# Substitutions in a minibinder against ribosome-binding factor A

The binder covers a patch of bacterial ribosome-binding factor A built around β-strands, with loops and helices at its borders. This surface mixes nonpolar leucine, methionine and phenylalanine side chains with small hydroxyl-bearing residues and exposed backbone groups. All structures and effects on binding described here are computed, not measured.

Target sequence: MDNFQFKRSDRVAQQIQDIISNIIATKVIVQGLGLATITKVKTSQNLRFSRIYLSFMGNSIVPEELIILMNRNVKEYRFHLGKELQIKYVPQIKFYHDNTFEEMEKISNLINKSKTDGTNAD

Starting binder sequence: DESLSPEEAIRLIIEIVEAIREILRIGEEKGYSERQVIWHILEHLRNNPGNLRYPLRELRNMRRPISQ

Computed backbone of the complex, before any changes:
Amino acid sequence: MDNFQFKRSDRVAQQIQDIISNIIATKVIVQGLGLATITKVKTSQNLRFSRIYLSFMGNSIVPEELIILMNRNVKEYRFHLGKELQIKYVPQIKFYHDNTFEEMEKISNLINKSKTDGTNAD
Amino acid sequence: DESLSPEEAIRLIIEIVEAIREILRIGEEKGYSERQVIWHILEHLRNNPGNLRYPLRELRNMRRPISQ
């Protein structure tokens, strides 16, 4: 078990998360974005590729379209990332939609339907 | 000295609580789901402990959700 290799890619993933959060907030403006929340960053063991997962609130464009727009601008995100991330090779990045909140809402709604279908009155 | 005193820690906690209260207030005023707002607050705190500046700024700038 190579614990050192996991720690290195995890540290880079955390750096990417912090830097990209700031770039989304301050550098690359996407109209209709709303509040973008990074939920996960997965960085490959060779540090060449990072997957960045996003959830949205208050967006006026559906998340799938926002992800397309953000991926079209990947070079701009990578440019700013390269200024902050002090490693030899800046990883390639790709944005993905995270639907975890929607799945949690679905489970919560199923639980609530079970309670209201039962004999549990006031 | 630069170390975090108990008083400084309490002050930071108060600032975070005030930010949470303000985010919840704005979300309610604009008609966003309280559960969704709370979920995003928690995710941002997990990612950047002690820092809710970005969510607060975005909620202030967000338009009301499109109902129906």

The 68-residue binder meets the target through its second and third helices and nearby loops. Each trial makes one substitution in the current lead, meaning the best design so far, and is judged against it.

## Trial 1: Q36Y

Binder Q36, in helix 2, rests against target M57 and F101. With tyrosine here, predicted affinity is about the same, so the starting design remains the current lead. The tyrosine keeps both contacts, reaches target E102 and E105, and hydrogen-bonds to target E102 and the F56 backbone. Other binder residues also gain contacts, but binder R35 loses its salt bridge to target E105. A busier interface need not be a more favorable one.

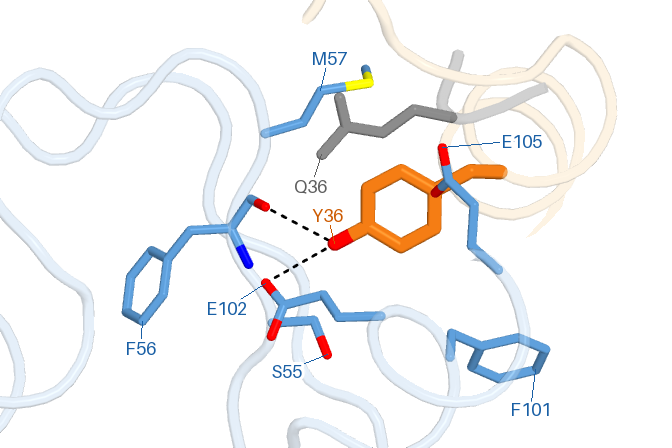
Q36Y near target F56, M57, F101 and E102, with the old side chain in gray, the new one in orange and target residues in blue. The close-ups each come from a single predicted structure, whose polar contacts are dashed; only those that persist from model to model count as bonds in the text.

## Trial 2: Q36E

The same glutamine, lying against target M57 and F101, now becomes glutamate. The predicted effect is positive, and Q36E is carried forward. The contacts are unchanged and do not explain the gain. Glutamate keeps nearly the shape of glutamine while adding a negative charge, so a longer-range electrostatic effect is one possibility.

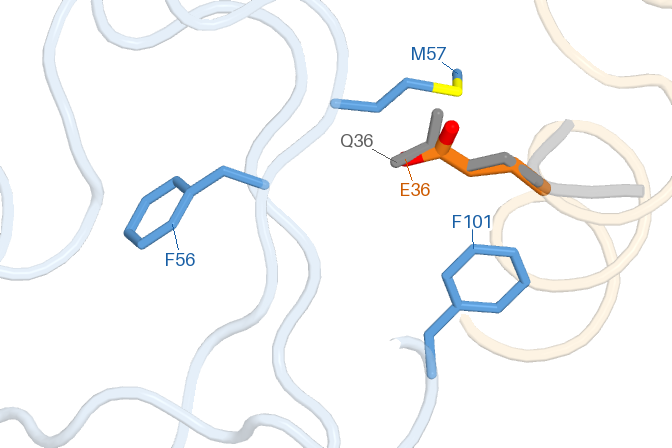
Q36E beside target F56, M57 and F101.

## Trial 3: Y54G

In helix 3, binder Y54 touches target A25 and L35 and hydrogen-bonds to the backbone of target A36. With glycine in its place, the design is far less likely to bind, by the model, and no reliable bound arrangement emerges. Losing both ring and hydroxyl probably removes an anchor, and flexible glycine may also loosen the helix.

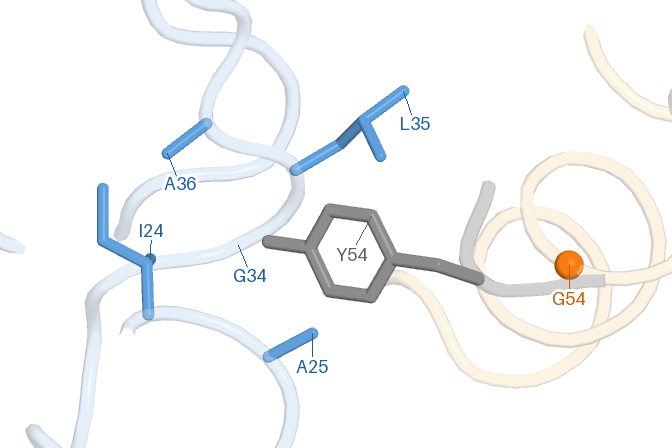
Y54G with target A25, L35 and A36.

## Trial 4: E36W

Tryptophan replaces binder E36, which contacts target M57 and F101. Predicted affinity decreases sharply, and the binder can no longer be placed with confidence. Since tyrosine is tolerated in place of glutamine, an aromatic ring as such is unlikely to be the problem. The larger double ring may be hard to accommodate.

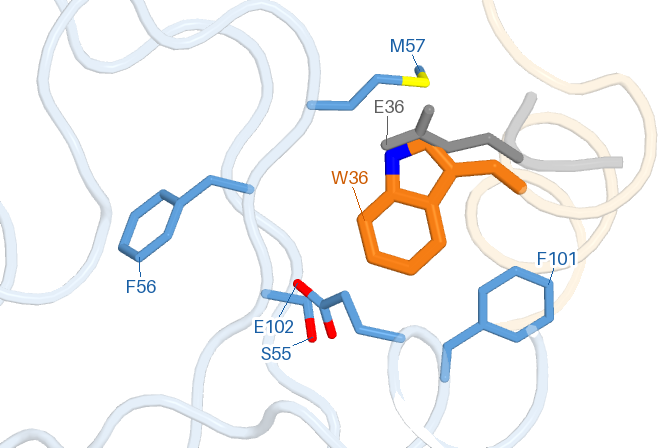
E36W near target F56, M57 and F101.

## Trial 5: R46S

Binder R46 extends from helix 2 to hydrogen-bond with the backbone of target T39. Shortening it to serine is predicted to impair binding severely. The model finds no dependable docking for this variant. Serine can form hydrogen bonds, but it is probably too short to span the gap that arginine crosses.

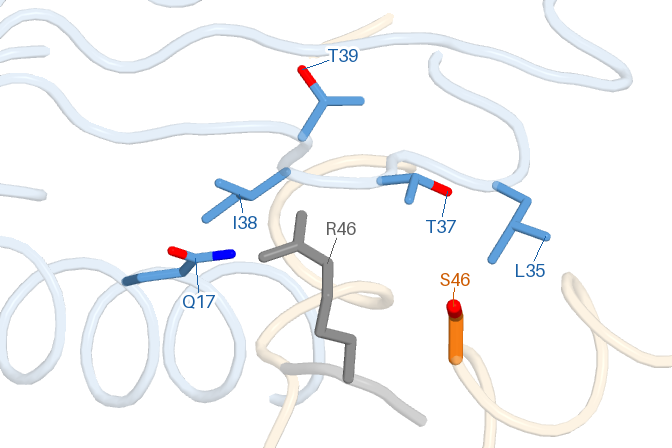
R46S laid onto the earlier design's pose, near target Q17, I38 and T39.

## Trial 6: E58I

Binder E58, in helix 3, lies against target L35 and is exchanged for isoleucine. The result is a better predicted binder and becomes the current lead. Isoleucine touches target G34 as well as L35. A hydrocarbon side chain probably suits this nonpolar spot better than a carboxylate, which is costly to shield from water.

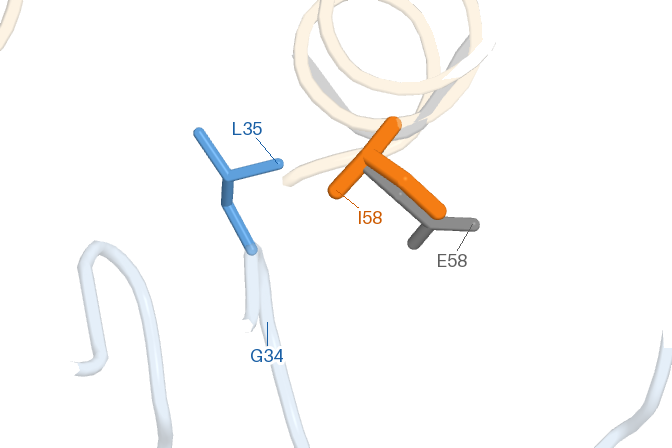
E58I beside target G34 and L35.

## Trial 7: Y54L

In the current lead, binder Y54 contacts target I24, A25 and L35 and bonds to the target's A36 backbone. Substituting leucine has a strongly negative predicted effect, leaving the binder's placement uncertain. Leucine is nonpolar and favors helices, so these properties alone seem insufficient. Together with the glycine result, this suggests a need for tyrosine's ring, its hydroxyl or both.

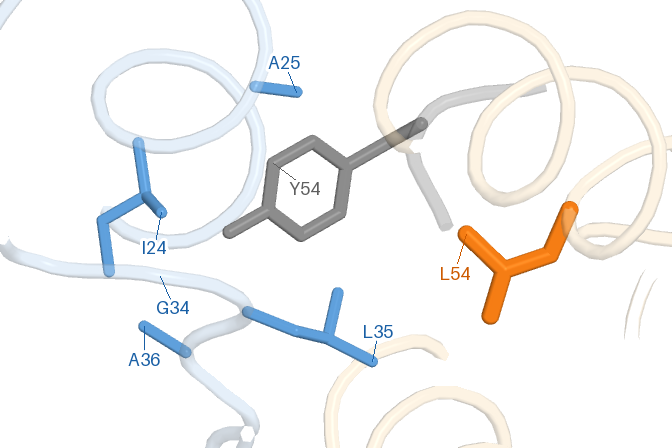
Y54L laid onto the earlier design's pose, with target I24, A25, L35 and A36.

## Trial 8: W39Y

Binder W39, in helix 2, spreads over target T39, S55, F101 and M104. Changing it to tyrosine leaves predicted affinity essentially level, and tryptophan stays. Of those partners, tyrosine retains only target F101, which hints that contact between the aromatic rings supplies much of this position's value.

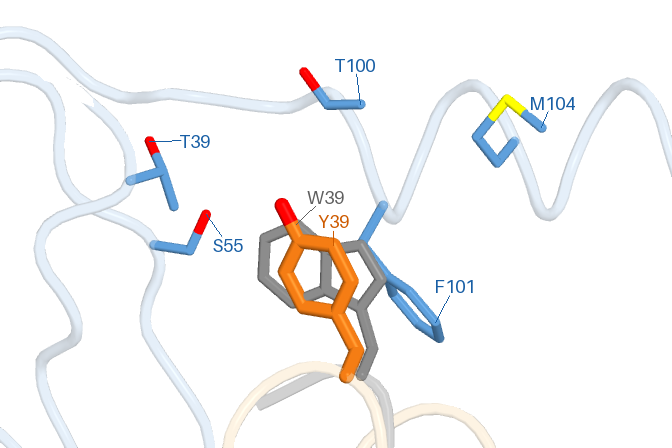
W39Y among target T39, S55, F101 and M104.

## Trial 9: I14E

Binder I14 sits in helix 1 and has no lasting contact with the target. The predicted effect of glutamate here is neutral, and the substitution is not kept. Glutamate makes no consistent contact either, so distance from the interface probably explains why such different chemistry matters little.

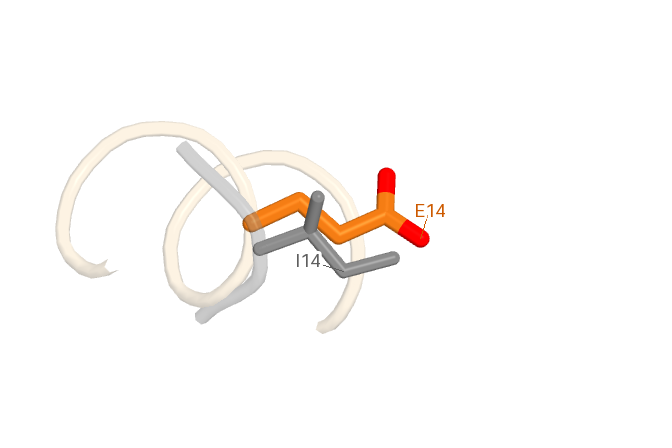
I14E, with no target residue close enough to be drawn.

## Trial 10: M62I

Binder M62, a loop residue touching target G34, M57 and G58, becomes isoleucine. This variant is a much poorer predicted binder. Isoleucine only grazes target G58. Both side chains are nonpolar, but the longer, unbranched methionine can probably bend onto a surface that isoleucine cannot reach.

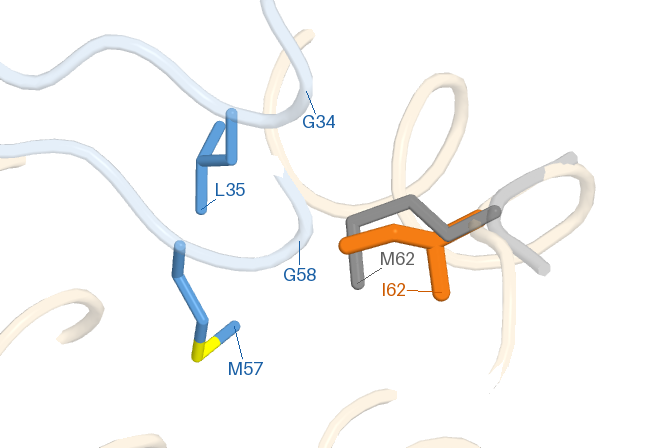
M62I near target G34, M57 and G58.

## Trial 11: E43I

In helix 2, binder E43 leans on target T37. When isoleucine takes its place, predicted affinity increases, and E43I joins Q36E and E58I in the current lead. The new side chain contacts both target T37 and T39. Threonine carries a methyl group as well as a hydroxyl, so this pair plausibly offers a small nonpolar platform.

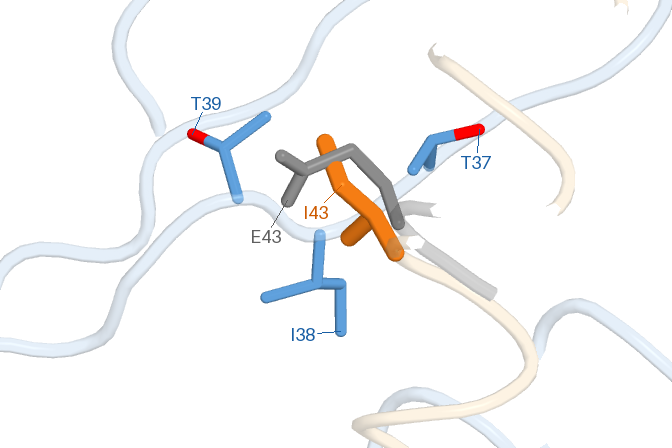
E43I beside target T37, I38 and T39.

## Trial 12: W39D

Binder W39, now in contact with target T39, S55, T100 and F101, is changed to aspartate. By the model, the design is much less likely to bind. Aspartate touches only target F101. Binder E36 also loses target F101, while binder I43 and R46 lose their contacts with target T39. Unlike tyrosine, a small charged residue probably cannot supply the broad surface that seats this part of the helix.

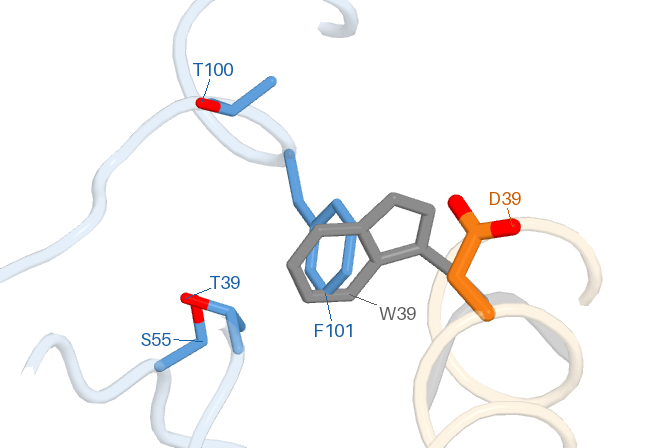
W39D among target T39, S55, T100 and F101.

## Trial 13: Y32K

From a loop, binder Y32 lies over target M57 and G58. Lysine at this position is predicted to impair binding. It only brushes those residues, and binder M62 loses contact with target M57. The flat ring probably covers this patch better than a flexible, charged chain does.

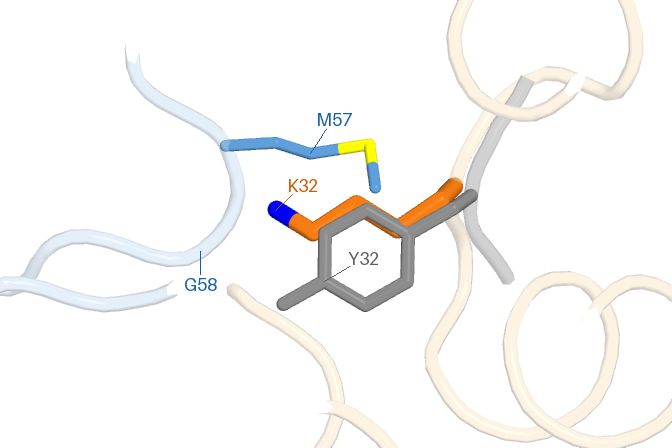
Y32K beside target M57 and G58.

## Trial 14: R46H

Histidine replaces binder R46, the hydrogen-bond partner of the target's T39 backbone. Predicted affinity decreases. Histidine forms no persistent contact with the target. As with serine, the likely shortcoming is reach, because a polar group needs the proper distance and angle to make a hydrogen bond.

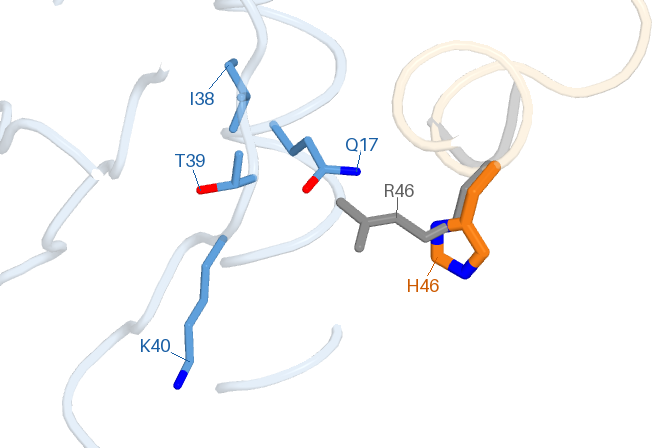
R46H near target Q17, I38, T39 and K40.

## Trial 15: R35K

Binder R35, in helix 2, forms a salt bridge with target E105. With lysine instead, the design is about as likely to bind, by the model, and arginine is retained. Lysine gives up the salt bridge and settles against target F101. Either the new contact compensates or the salt bridge contributes little.

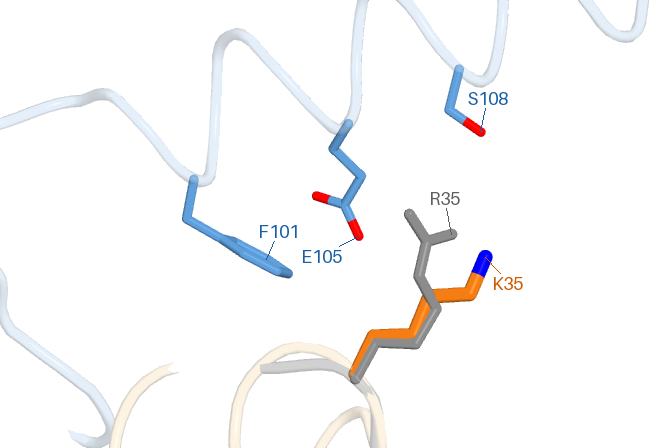
R35K with target F101, E105 and S108.

## Trial 16: H40L

Binder H40, in helix 2, nestles among target L35, S55, F56 and M57 and hydrogen-bonds to target T37. Swapping it for leucine causes a large decrease in predicted affinity. The binder adopts a different pose, in which leucine touches only target T37. Histidine's combination of a flat ring and polar nitrogens may help set the helix's position on the strands.

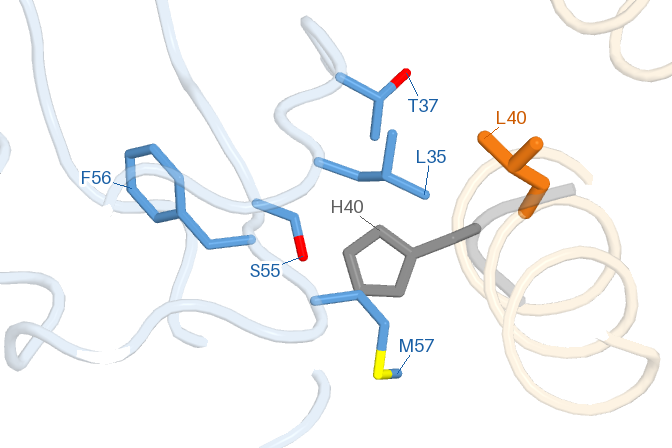
H40L among target L35, T37, S55, F56 and M57.

## Trial 17: E36F

Binder E36, still against target M57 and F101, becomes phenylalanine. The predicted effect is strongly negative. The ring keeps both partners, but its neighbors rearrange. Binder Y32 and H40 gain hydrogen bonds, while binder H40 loses target L35 and binder M62 loses target M57. Bulk here may disturb nearby packing without the compensating hydrogen bonds that tyrosine itself makes, although tyrosine was judged against an earlier lead.

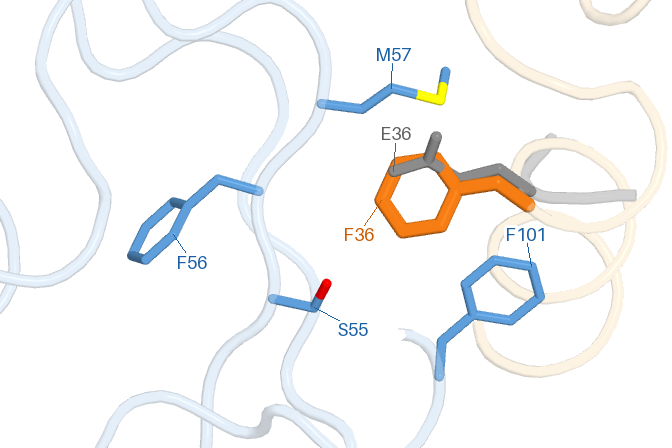
E36F near target S55, F56, M57 and F101.

## Trial 18: P55S

Binder P55, in helix 3, sits against target L35. Replacing it with serine yields a far poorer predicted binder. Serine makes only glancing contact with that leucine. Proline provides both a nonpolar ring and a constrained backbone, and losing either could account for the drop.

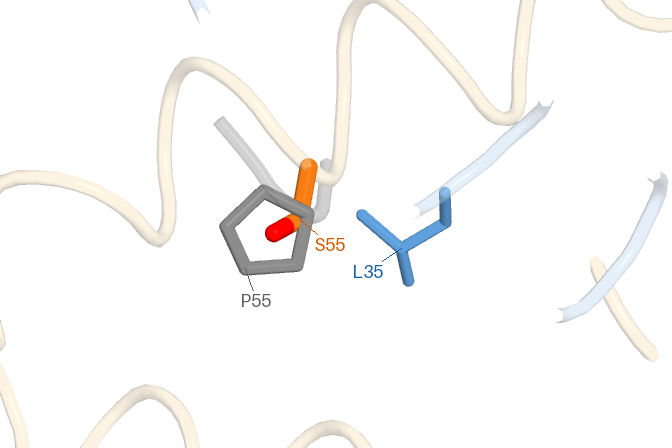
P55S beside target L35.

## Trial 19: E36D

Aspartate shortens binder E36, the neighbor of target M57 and F101, by one methylene group. The design is less likely to bind, by the model, so glutamate stays. Aspartate touches the same residues, so the contacts offer no explanation. With charge unchanged, side-chain length or aspartate's weaker preference for helices may be responsible.

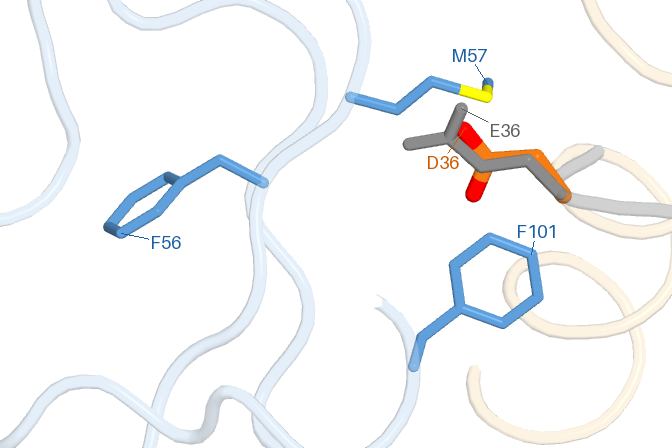
E36D beside target F56, M57 and F101.

## The resulting design

The best design overall is the one from trial 11, which carries Q36E, E58I and E43I. It is a far better predicted binder than the starting design, and its interface is modelled with confidence.

Final binder sequence: DESLSPEEAIRLIIEIVEAIREILRIGEEKGYSEREVIWHILIHLRNNPGNLRYPLRILRNMRRPISQ

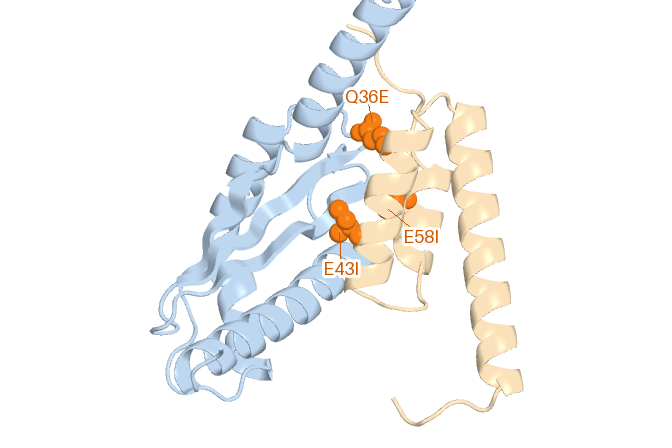
The whole final complex, with the target in pale blue, the binder in pale orange and the side chains that differ from the start as orange spheres.

## What this target wants from a binder

The predictions favor nonpolar coverage of the target's strands, combined with well-placed hydrogen bonds. On the binder, H40 and Y54 appear to be anchors, each offering a ring that both packs and bonds, while R46 provides the length to reach the target's T39 backbone. Binder H44, N47 and R57 also form hydrogen bonds in the model, but their importance is untested.

Around these anchors, isoleucine is favored over glutamate at binder position 43, facing target T37 and T39, and at binder position 58, facing target G34 and L35. Binder position 39 accepts either tryptophan or tyrosine, and binder Y32, P55 and M62 are each preferred to the one alternative tried. At binder position 36, glutamate fares best despite its nonpolar neighbors. Binder positions 14 and 35 each tolerate the substitution tested.

The predictions argue against shortening the binder's R46, removing the rings at positions 40, 54 and 55, replacing the aromatics at 32 and 39 with charged residues, or putting tryptophan, phenylalanine or aspartate at 36. They also caution against treating nonpolar residues as interchangeable: isoleucine helps at binder positions 43 and 58, but position 62 appears to need the reach of methionine.